# Shaping a nanobody interface against UPF0102 protein H0U67_09535

The target is the bacterial UPF0102 protein H0U67_09535: MSGKVLGDRGEEIAARHLEVQGWTILHRNFRVGHREIDLVVRRDEVVAFVEVKTRAGLGYGHPLEAVTRRKRREIQQVASTWLDRHGHPSDLYRFDAIAVLLPAGGPPVVEHVEDAWRVGF

The starting nanobody is: EVQLVESGGGLVQPGGSLTLSCAASGFTYSIYLMAWYRQAPGKKRELVAGILDTGKMYYMDSVKGRFTISRDNAKNSVYLQMNSLRAEDTAVYYCATLLVSDDFFGHVWGQGTLVTVSS

Folding the sequences together gives this model.
């Protein structure tokens, strides 16, 4: 399974997870140039910018060990553009991370880390 | 660490005016959204006014025409000009910002400044 196909599957699983949890998907793969945010979602007054990280097979480490400083800069630039176009002062914004683990045998494992940059991811 | 410092609260008579100020310290970030919230005793905190870095503004209905929000990006400051104050405007007013930097994405809240409108 290519990295793109693995990533696309992980994003779909994450989107489904969020919908089951009561989130509405506002955008998928919101792109500015070659940079993107995987999901932008809303529940009540909270809008979350979501990064999805997927691992397949026998990975034992947490997929969300830490978002690199360079990756954070890329995400913040795209989020700022989204906020310029769609943001509203009455909404609360945060960055979330979702880890999707696709083991060789068994169902996907999903971990949703709310406010991930505040808690060190 | 980013800190927000509010000032300008106080006691004022109905019909009076106050200007609230909020300054953000720690200048390694983009301040996307600056806002004023208020909380009266026994009530939920509510958004009073907000301003995006684009200049797009929001006001709650009860303050439209009386309050004016503005921001000074060079000073990382937000102001709330409050005119024609009423008793129901009595509350603790909080400055809030949405900050985006290399190491931070989230809302930061000030400690609040008390506004009392009383005869």
């Amino acid at each position: 399974m290519s990295g793109k196909v693995l990533g696309d599957r992980g994003e779909e699983i994450a989107a489904r997870h969020l919908e089951v949890q009561g989130w509405t998907i506002l955008h998928r793969n919101f792109r500015v140039g070659h940079r993107e945010i995987d999901l932008v979602v809303r529940r009540d007054e909270v809008v979350a910018f979501v990064e999805v990280k997927t691992r397949a097979g026998l990975g034992y480490g947490h997929p969300l060990e830490a978002v690199t400083r360079r990756k954070r800069r890329e995400i913040q630039q795209v989020a700022s553009t989204w906020l310029d176009r769609h943001g509203h002062p009455s909404d609360l914004y945060r960055f979330d991370a979702i880890a999707v683990l696709l083991p060789a045998g068994g169902p996907p494992v999903v971990e949703h880390v709310e406010d991930a940059w505040r808690v060190g991811f | 660490e980013v800190q927000l410092v509010e000032s300008g609260g106080g006691l004022v008579q109905p019909g009076g005016s106050l200007t609230l100020s909020c300054a953000a310290s720690g200048f390694t970030y983009s301040i996307y959204l600056m806002a004023w919230y208020r909380q009266a005793p026994g009530k939920k905190r509510e958004l009073v006014a907000g301003i995006l870095d684009t200049g797009k503004m929001y006001y709650m209905d009860s303050v439209k025409g009386r309050f004016t929000i503005s921001r000074d990006n060079a000073k990382n400051s937000v102001y709330l000009q409050m005119n024609s104050l009423r008793a129901e405007d009595t509350a603790v007013y909080y400055c809030a910002t949405l900050l985006v930097s290399d190491d931070f994405f989230g809302h930061v809240w000030g400690q609040g400044t008390l506004v009392t409108v009383s005869s």

The target site includes a helical stretch with positive R69 and R73 at one end and negative D84 at the other, a loop around P89, and strands bearing aromatic F49, Y93 and F95. All structures here are modelled, and every effect on binding is computed from them rather than measured.

Residues are numbered sequentially along each chain, without an antibody scheme. Each design changes the template, the best nanobody so far.

## 1. S101L/D103Y

In CDR3, the backbone of S101 hydrogen-bonds to target Q76, and D103 forms a salt bridge with target R69. With both replaced, predicted affinity is lower. L101 keeps the backbone bond, while Y103 trades the bridge for a backbone bond to target R72. Removing a negative charge beside arginines may contribute, though nanobody T54 also loses contact with target D84.

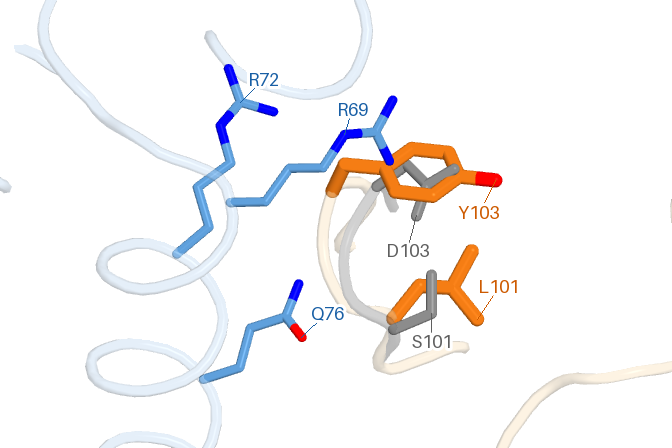
S101L/D103Y beside target R69, R72 and Q76, with old side chains gray, new ones orange and target residues blue. Here and below, any dashes link polar atoms that lie close in one sampled model; the description keeps to bonds found in a majority of the models.

## 2. Y32L/H107G

Y32 in CDR1 rests on target L83. H107 in CDR3 lies against target L92 and Y93 and hydrogen-bonds to the Y93 backbone. This design is a far poorer predicted binder, and it cannot be placed reliably. Glycine has no side chain to lay along the strand, a plausible cause, although neither change is tested alone.

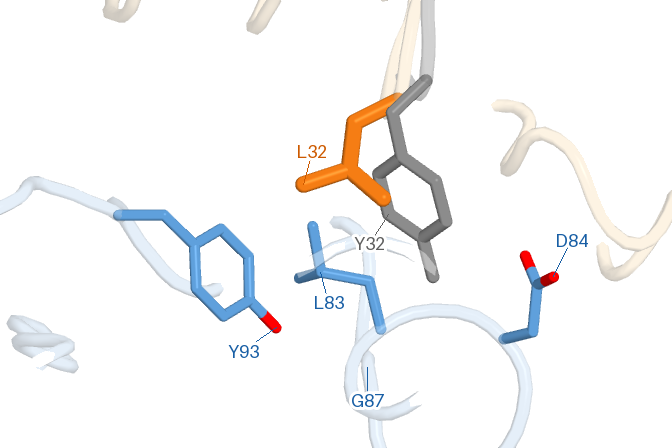
Y32L overlaid on the template's pose, near target L83, D84, G87 and Y93.

## 3. L52H/L98I/S101N

L52 in CDR2 contacts target P89, L98 in CDR3 meets target L83 and Y93, and S101 bonds to target Q76. The changes are predicted to destabilize the complex greatly. No dependable binding geometry emerges, but polar histidine and differently branched isoleucine could both disturb nonpolar packing.

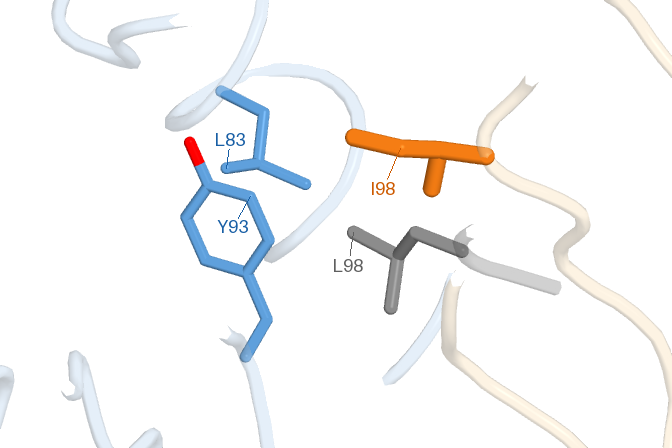
L98I with target L83 and Y93.

## 4. D53R/M57I

In CDR2, D53 sits near the like charge of target D84, while M57 makes no lasting contact. Predicted affinity is higher, and this design becomes the template. R53 forms a salt bridge with D84, whereas I57 only grazes target P89. Turning repulsion into attraction is the likeliest explanation, though the two changes are not separated.

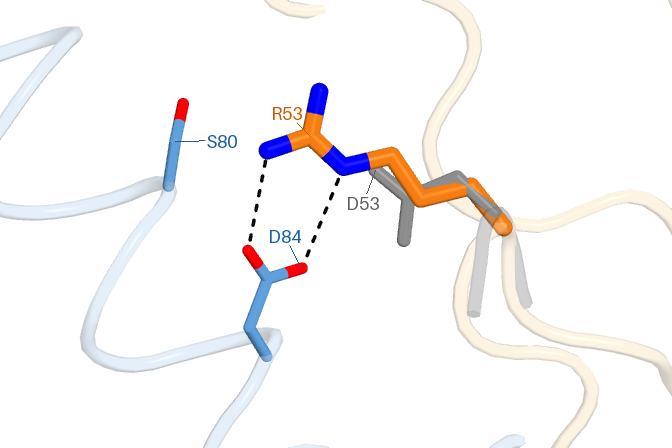
D53R with target S80 and D84.

## 5. R53G/S101D

R53 pairs with target D84, and S101 now only brushes target Q76 and W117. The result is a poorer predicted binder. G53 has no steady partner, and D101 merely skims W117. The salt bridge is probably missed, since nothing evident replaces it.

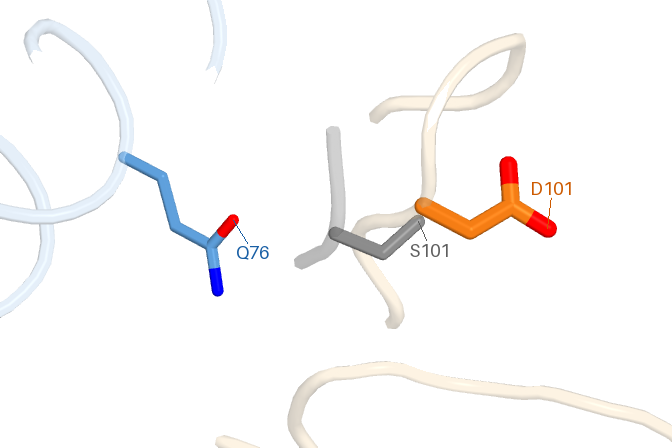
S101D with target Q76.

## 6. D102P/F105P/H107T

In CDR3, D102 bridges to target R69 and R73, F105 nestles among target F49, Y93, R94, F95 and W117, and H107 bonds to the target's Y93 backbone. Predicted affinity is far lower, with no trustworthy pose. The changes remove both charge and aromatic surface, and prolines, which restrict the backbone, may also distort the loop.

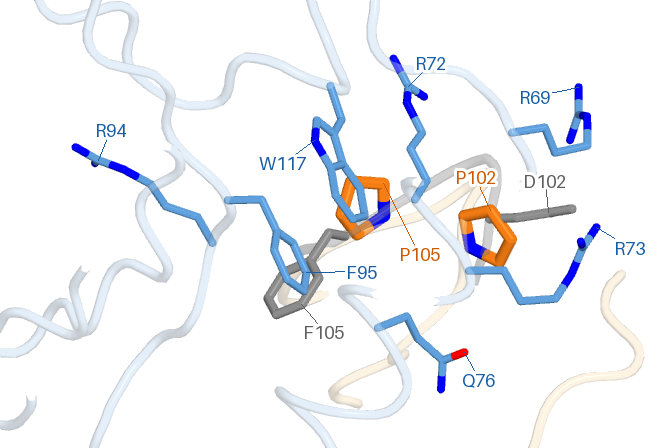
D102P/F105P with target R69, R73, R94, F95 and W117.

## 7. S30R/Y32F/V100I

In CDR1, S30 grazes target Q76, while Y32 touches target S80 and L83 and hydrogen-bonds to S80. V100 in CDR3 leans on Q76. Together the changes are predicted to stabilize the complex, and all are carried forward.

The new residues keep the same neighbors, though F32 cannot make the hydrogen bond. Nanobody D102 and F105 lose contact with target R69 and Y93, respectively. Better nonpolar fit is possible, but the contacts do not explain the gain.

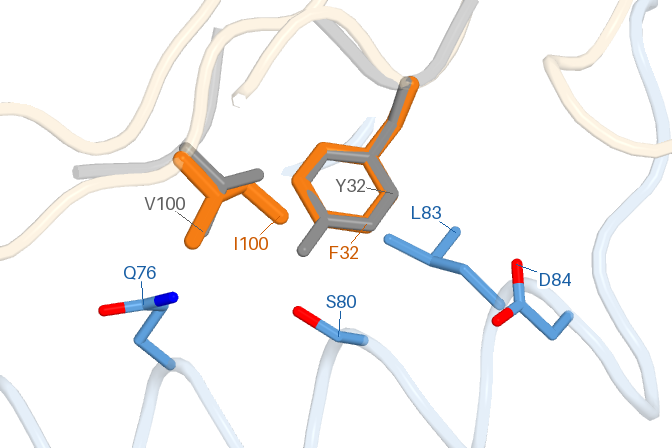
Y32F/V100I with target Q76, S80, L83 and D84.

## 8. L52N/R53Y/K56L

In CDR2, L52 covers target G87, H88 and P89, R53 pairs with target D84, and K56 meets P89. This is a much poorer predicted binder. N52 and Y53 retain only glancing contacts, while L56 lies against H88 and P89. Nanobody R30 picks up a bridge to D84, apparently too little to offset the loss of the leucine's packing and the original bridge.

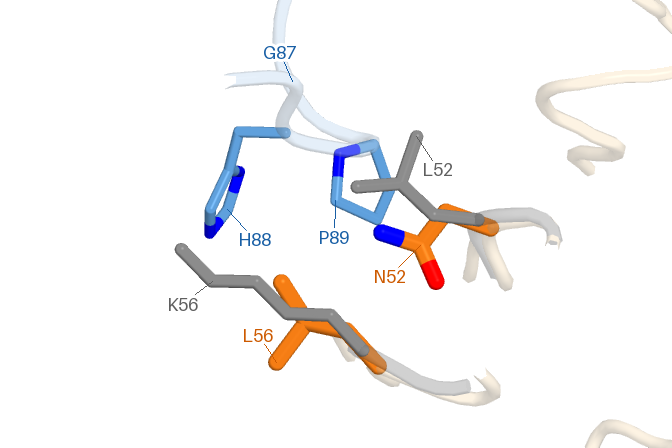
L52N/K56L with target G87, H88 and P89.

## 9. L33V/I51M

L33 in CDR1 presses against target P89, which I51 in CDR2 scarcely reaches. Predicted affinity drops. V33 only brushes target P89 and Y93, and M51 remains peripheral. Valine is probably too short to fill the space that leucine occupies.

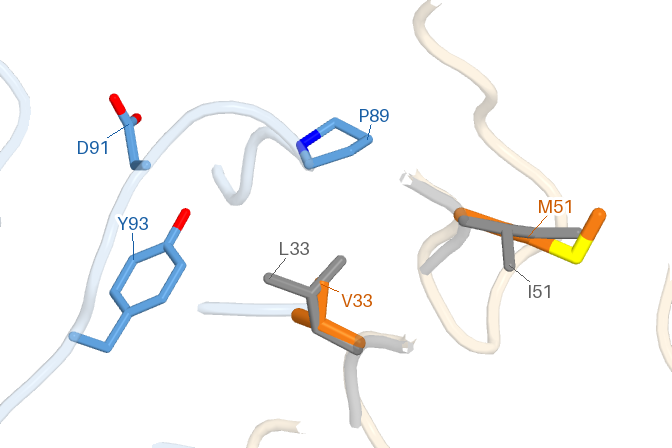
L33V/I51M with target P89, D91 and Y93.

## 10. Y58S/H107Y

Y58 in CDR2 lies over target P89 and S90, while H107 touches target L92 and bonds to the neighboring Y93 backbone. Predicted affinity is about the same, so the template stays. S58 still meets P89, and Y107 reproduces the histidine's contacts, suggesting that another polar ring can serve here. Nanobody D103 loses its bridge to target R69 without an evident net cost.

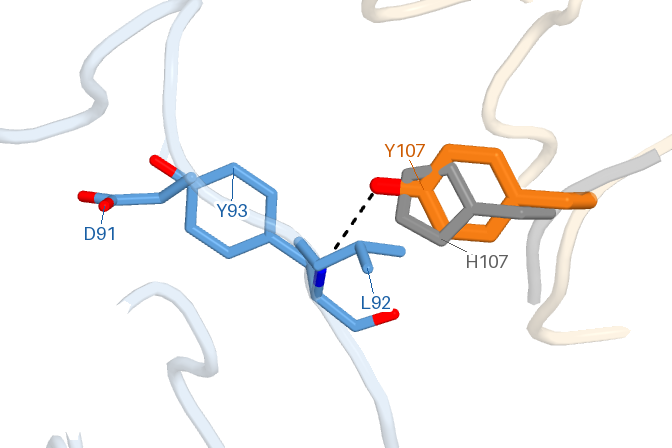
H107Y with target D91, L92 and Y93.

## 11. F32L/Y58S

F32 contacts target S80 and L83, and Y58 contacts target P89 and S90. The design is a better predicted binder and becomes the template. L32 keeps S80 and S58 keeps P89, while nanobody D102 regains its bridge to target R69. Neither ring seems necessary. Smaller side chains may let the nanobody settle differently, but the local contacts offer no clear reason.

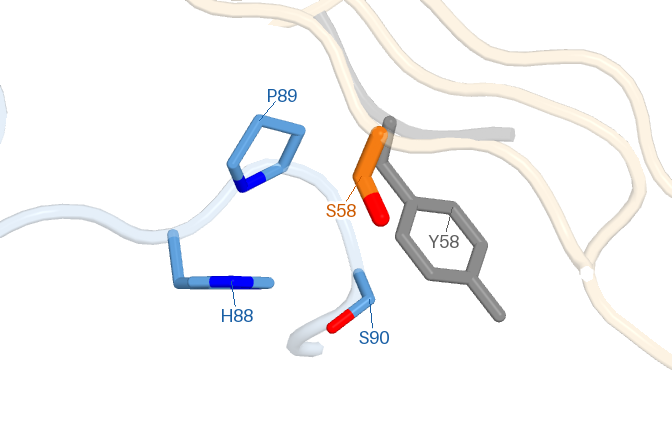
Y58S with target H88, P89 and S90.

## 12. G50M/S101L

G50 in CDR2 just reaches target P89, and S101 lightly touches target Q76 and W117. The pair is predicted to destabilize the complex severely, leaving its arrangement uncertain. Methionine may not fit where glycine sits. S101L also appears in design 1, however, and could share the blame.

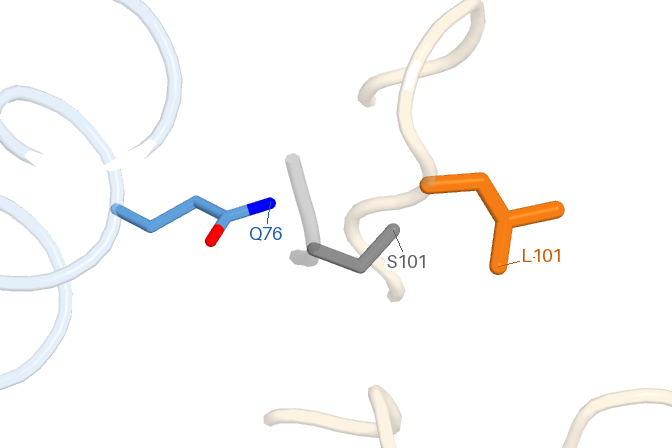
S101L with target Q76.

## 13. L33M/S58M/D102Y

L33 sits against target P89 and Y93, S58 meets P89, and D102 bridges to target R69 and R73. Predicted affinity is lower. Both methionines add contact with target H88, but Y102 rests on R69 without any salt bridge, and nanobody K56 loses its bond to the target's G87 backbone. The added packing seems not to repay the lost polar interactions.

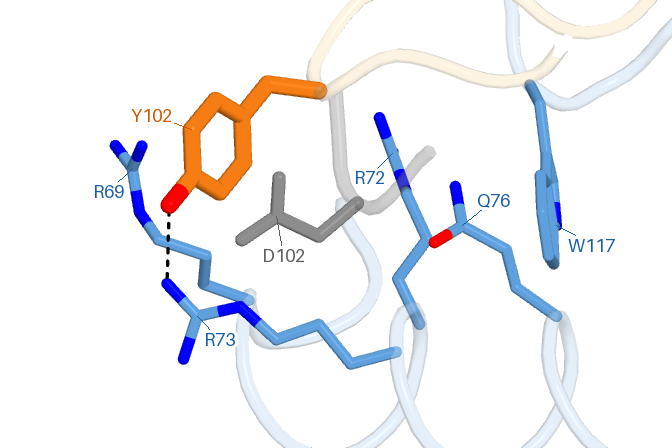
D102Y with target R69, R72, R73, Q76 and W117.

## 14. L33Y/L52V/F105L

L33 and L52 both contact target P89, while F105 fits among target F49, A79, R94, F95 and W117. Predicted affinity falls steeply, and the new contacts cannot be assigned. Leucine may underfill the aromatic patch, while resizing the residues around P89 could spoil that fit too.

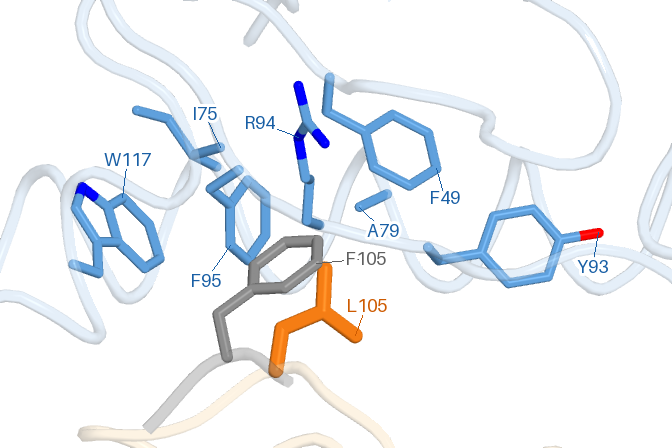
F105L with target F49, A79, R94, F95 and W117.

## 15. L33F/F105M

L33 adjoins target P89 and Y93, and F105 occupies the target's aromatic patch. Replacing them gives a far poorer predicted binder with no reliable placement. Flexible methionine may be a poor substitute for a flat ring, or F33 may crowd the target loop. This design cannot distinguish the two.

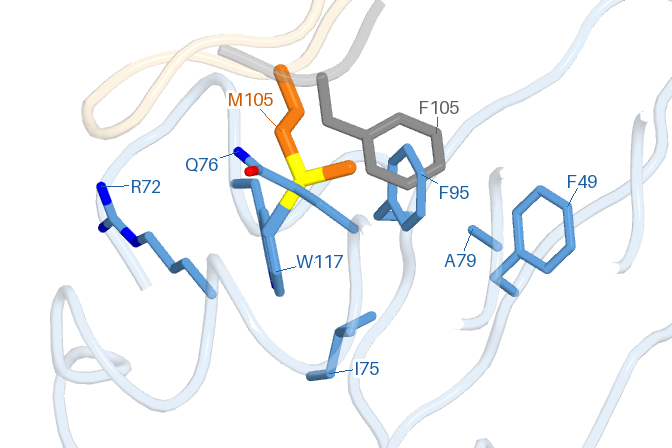
F105M with target F49, I75, A79, F95 and W117.

## 16. S58K/H107T

S58 touches target P89, and H107 lies along target L92 and Y93, bonding to the latter's backbone. The changes are predicted to destabilize the complex. K58 reaches target H88 and P89, but T107 makes only a backbone bond to target R118, and nanobody D102 loses its bridge to target R69. Threonine probably lacks the reach that lets histidine or tyrosine engage the strand.

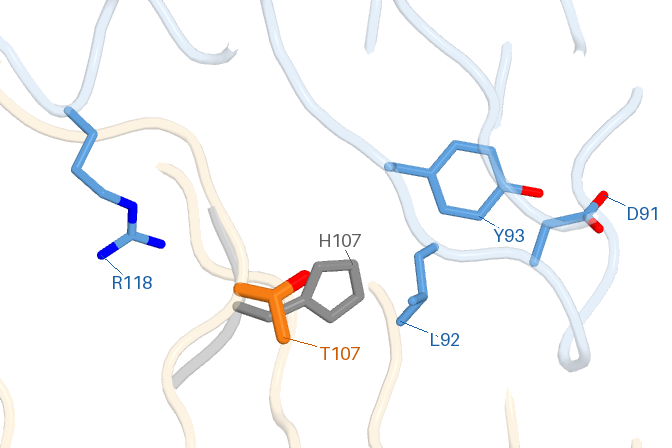
H107T with target D91, L92, Y93 and R118.

## What the predictions favor

Design 11 is the best overall. It carries S30R/Y32L/D53R/M57I/Y58S/V100I, has a confidently modelled interface, and is a far better predicted binder than the start.

Its sequence is: EVQLVESGGGLVQPGGSLTLSCAASGFTYRILLMAWYRQAPGKKRELVAGILRTGKISYMDSVKGRFTISRDNAKNSVYLQMNSLRAEDTAVYYCATLLISDDFFGHVWGQGTLVTVSS

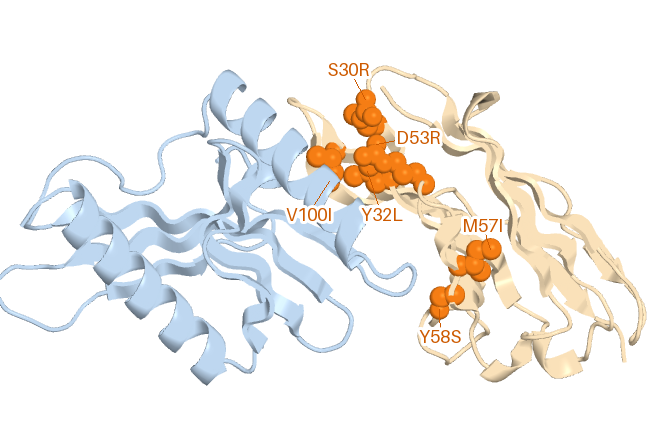
The final complex, with the target pale blue, the nanobody pale orange and side chains that differ from the start as orange spheres.

Along the target's helical stretch, the predictions favor complementary charges: nanobody R53 opposite target D84, and nanobody D102 and D103 near the target's R69 and R73 patch. Between them, nonpolar nanobody L32, L98 and I100 fit well. Around target P89, leucines are favored at nanobody positions 33 and 52, with glycine retained at 50 and serine sufficient at 58. The target's aromatic patch suits phenylalanine at nanobody position 105, and its Y93 backbone suits a hydrogen-bonding ring, histidine or tyrosine, at 107.

Because the changes come in groups, these preferences remain inferences. On that basis, the predictions argue against removing the nanobody's matched charges, resizing its leucines around target P89, adding bulk at 50 or 101, putting prolines in CDR3, or giving up the rings at 105 and 107.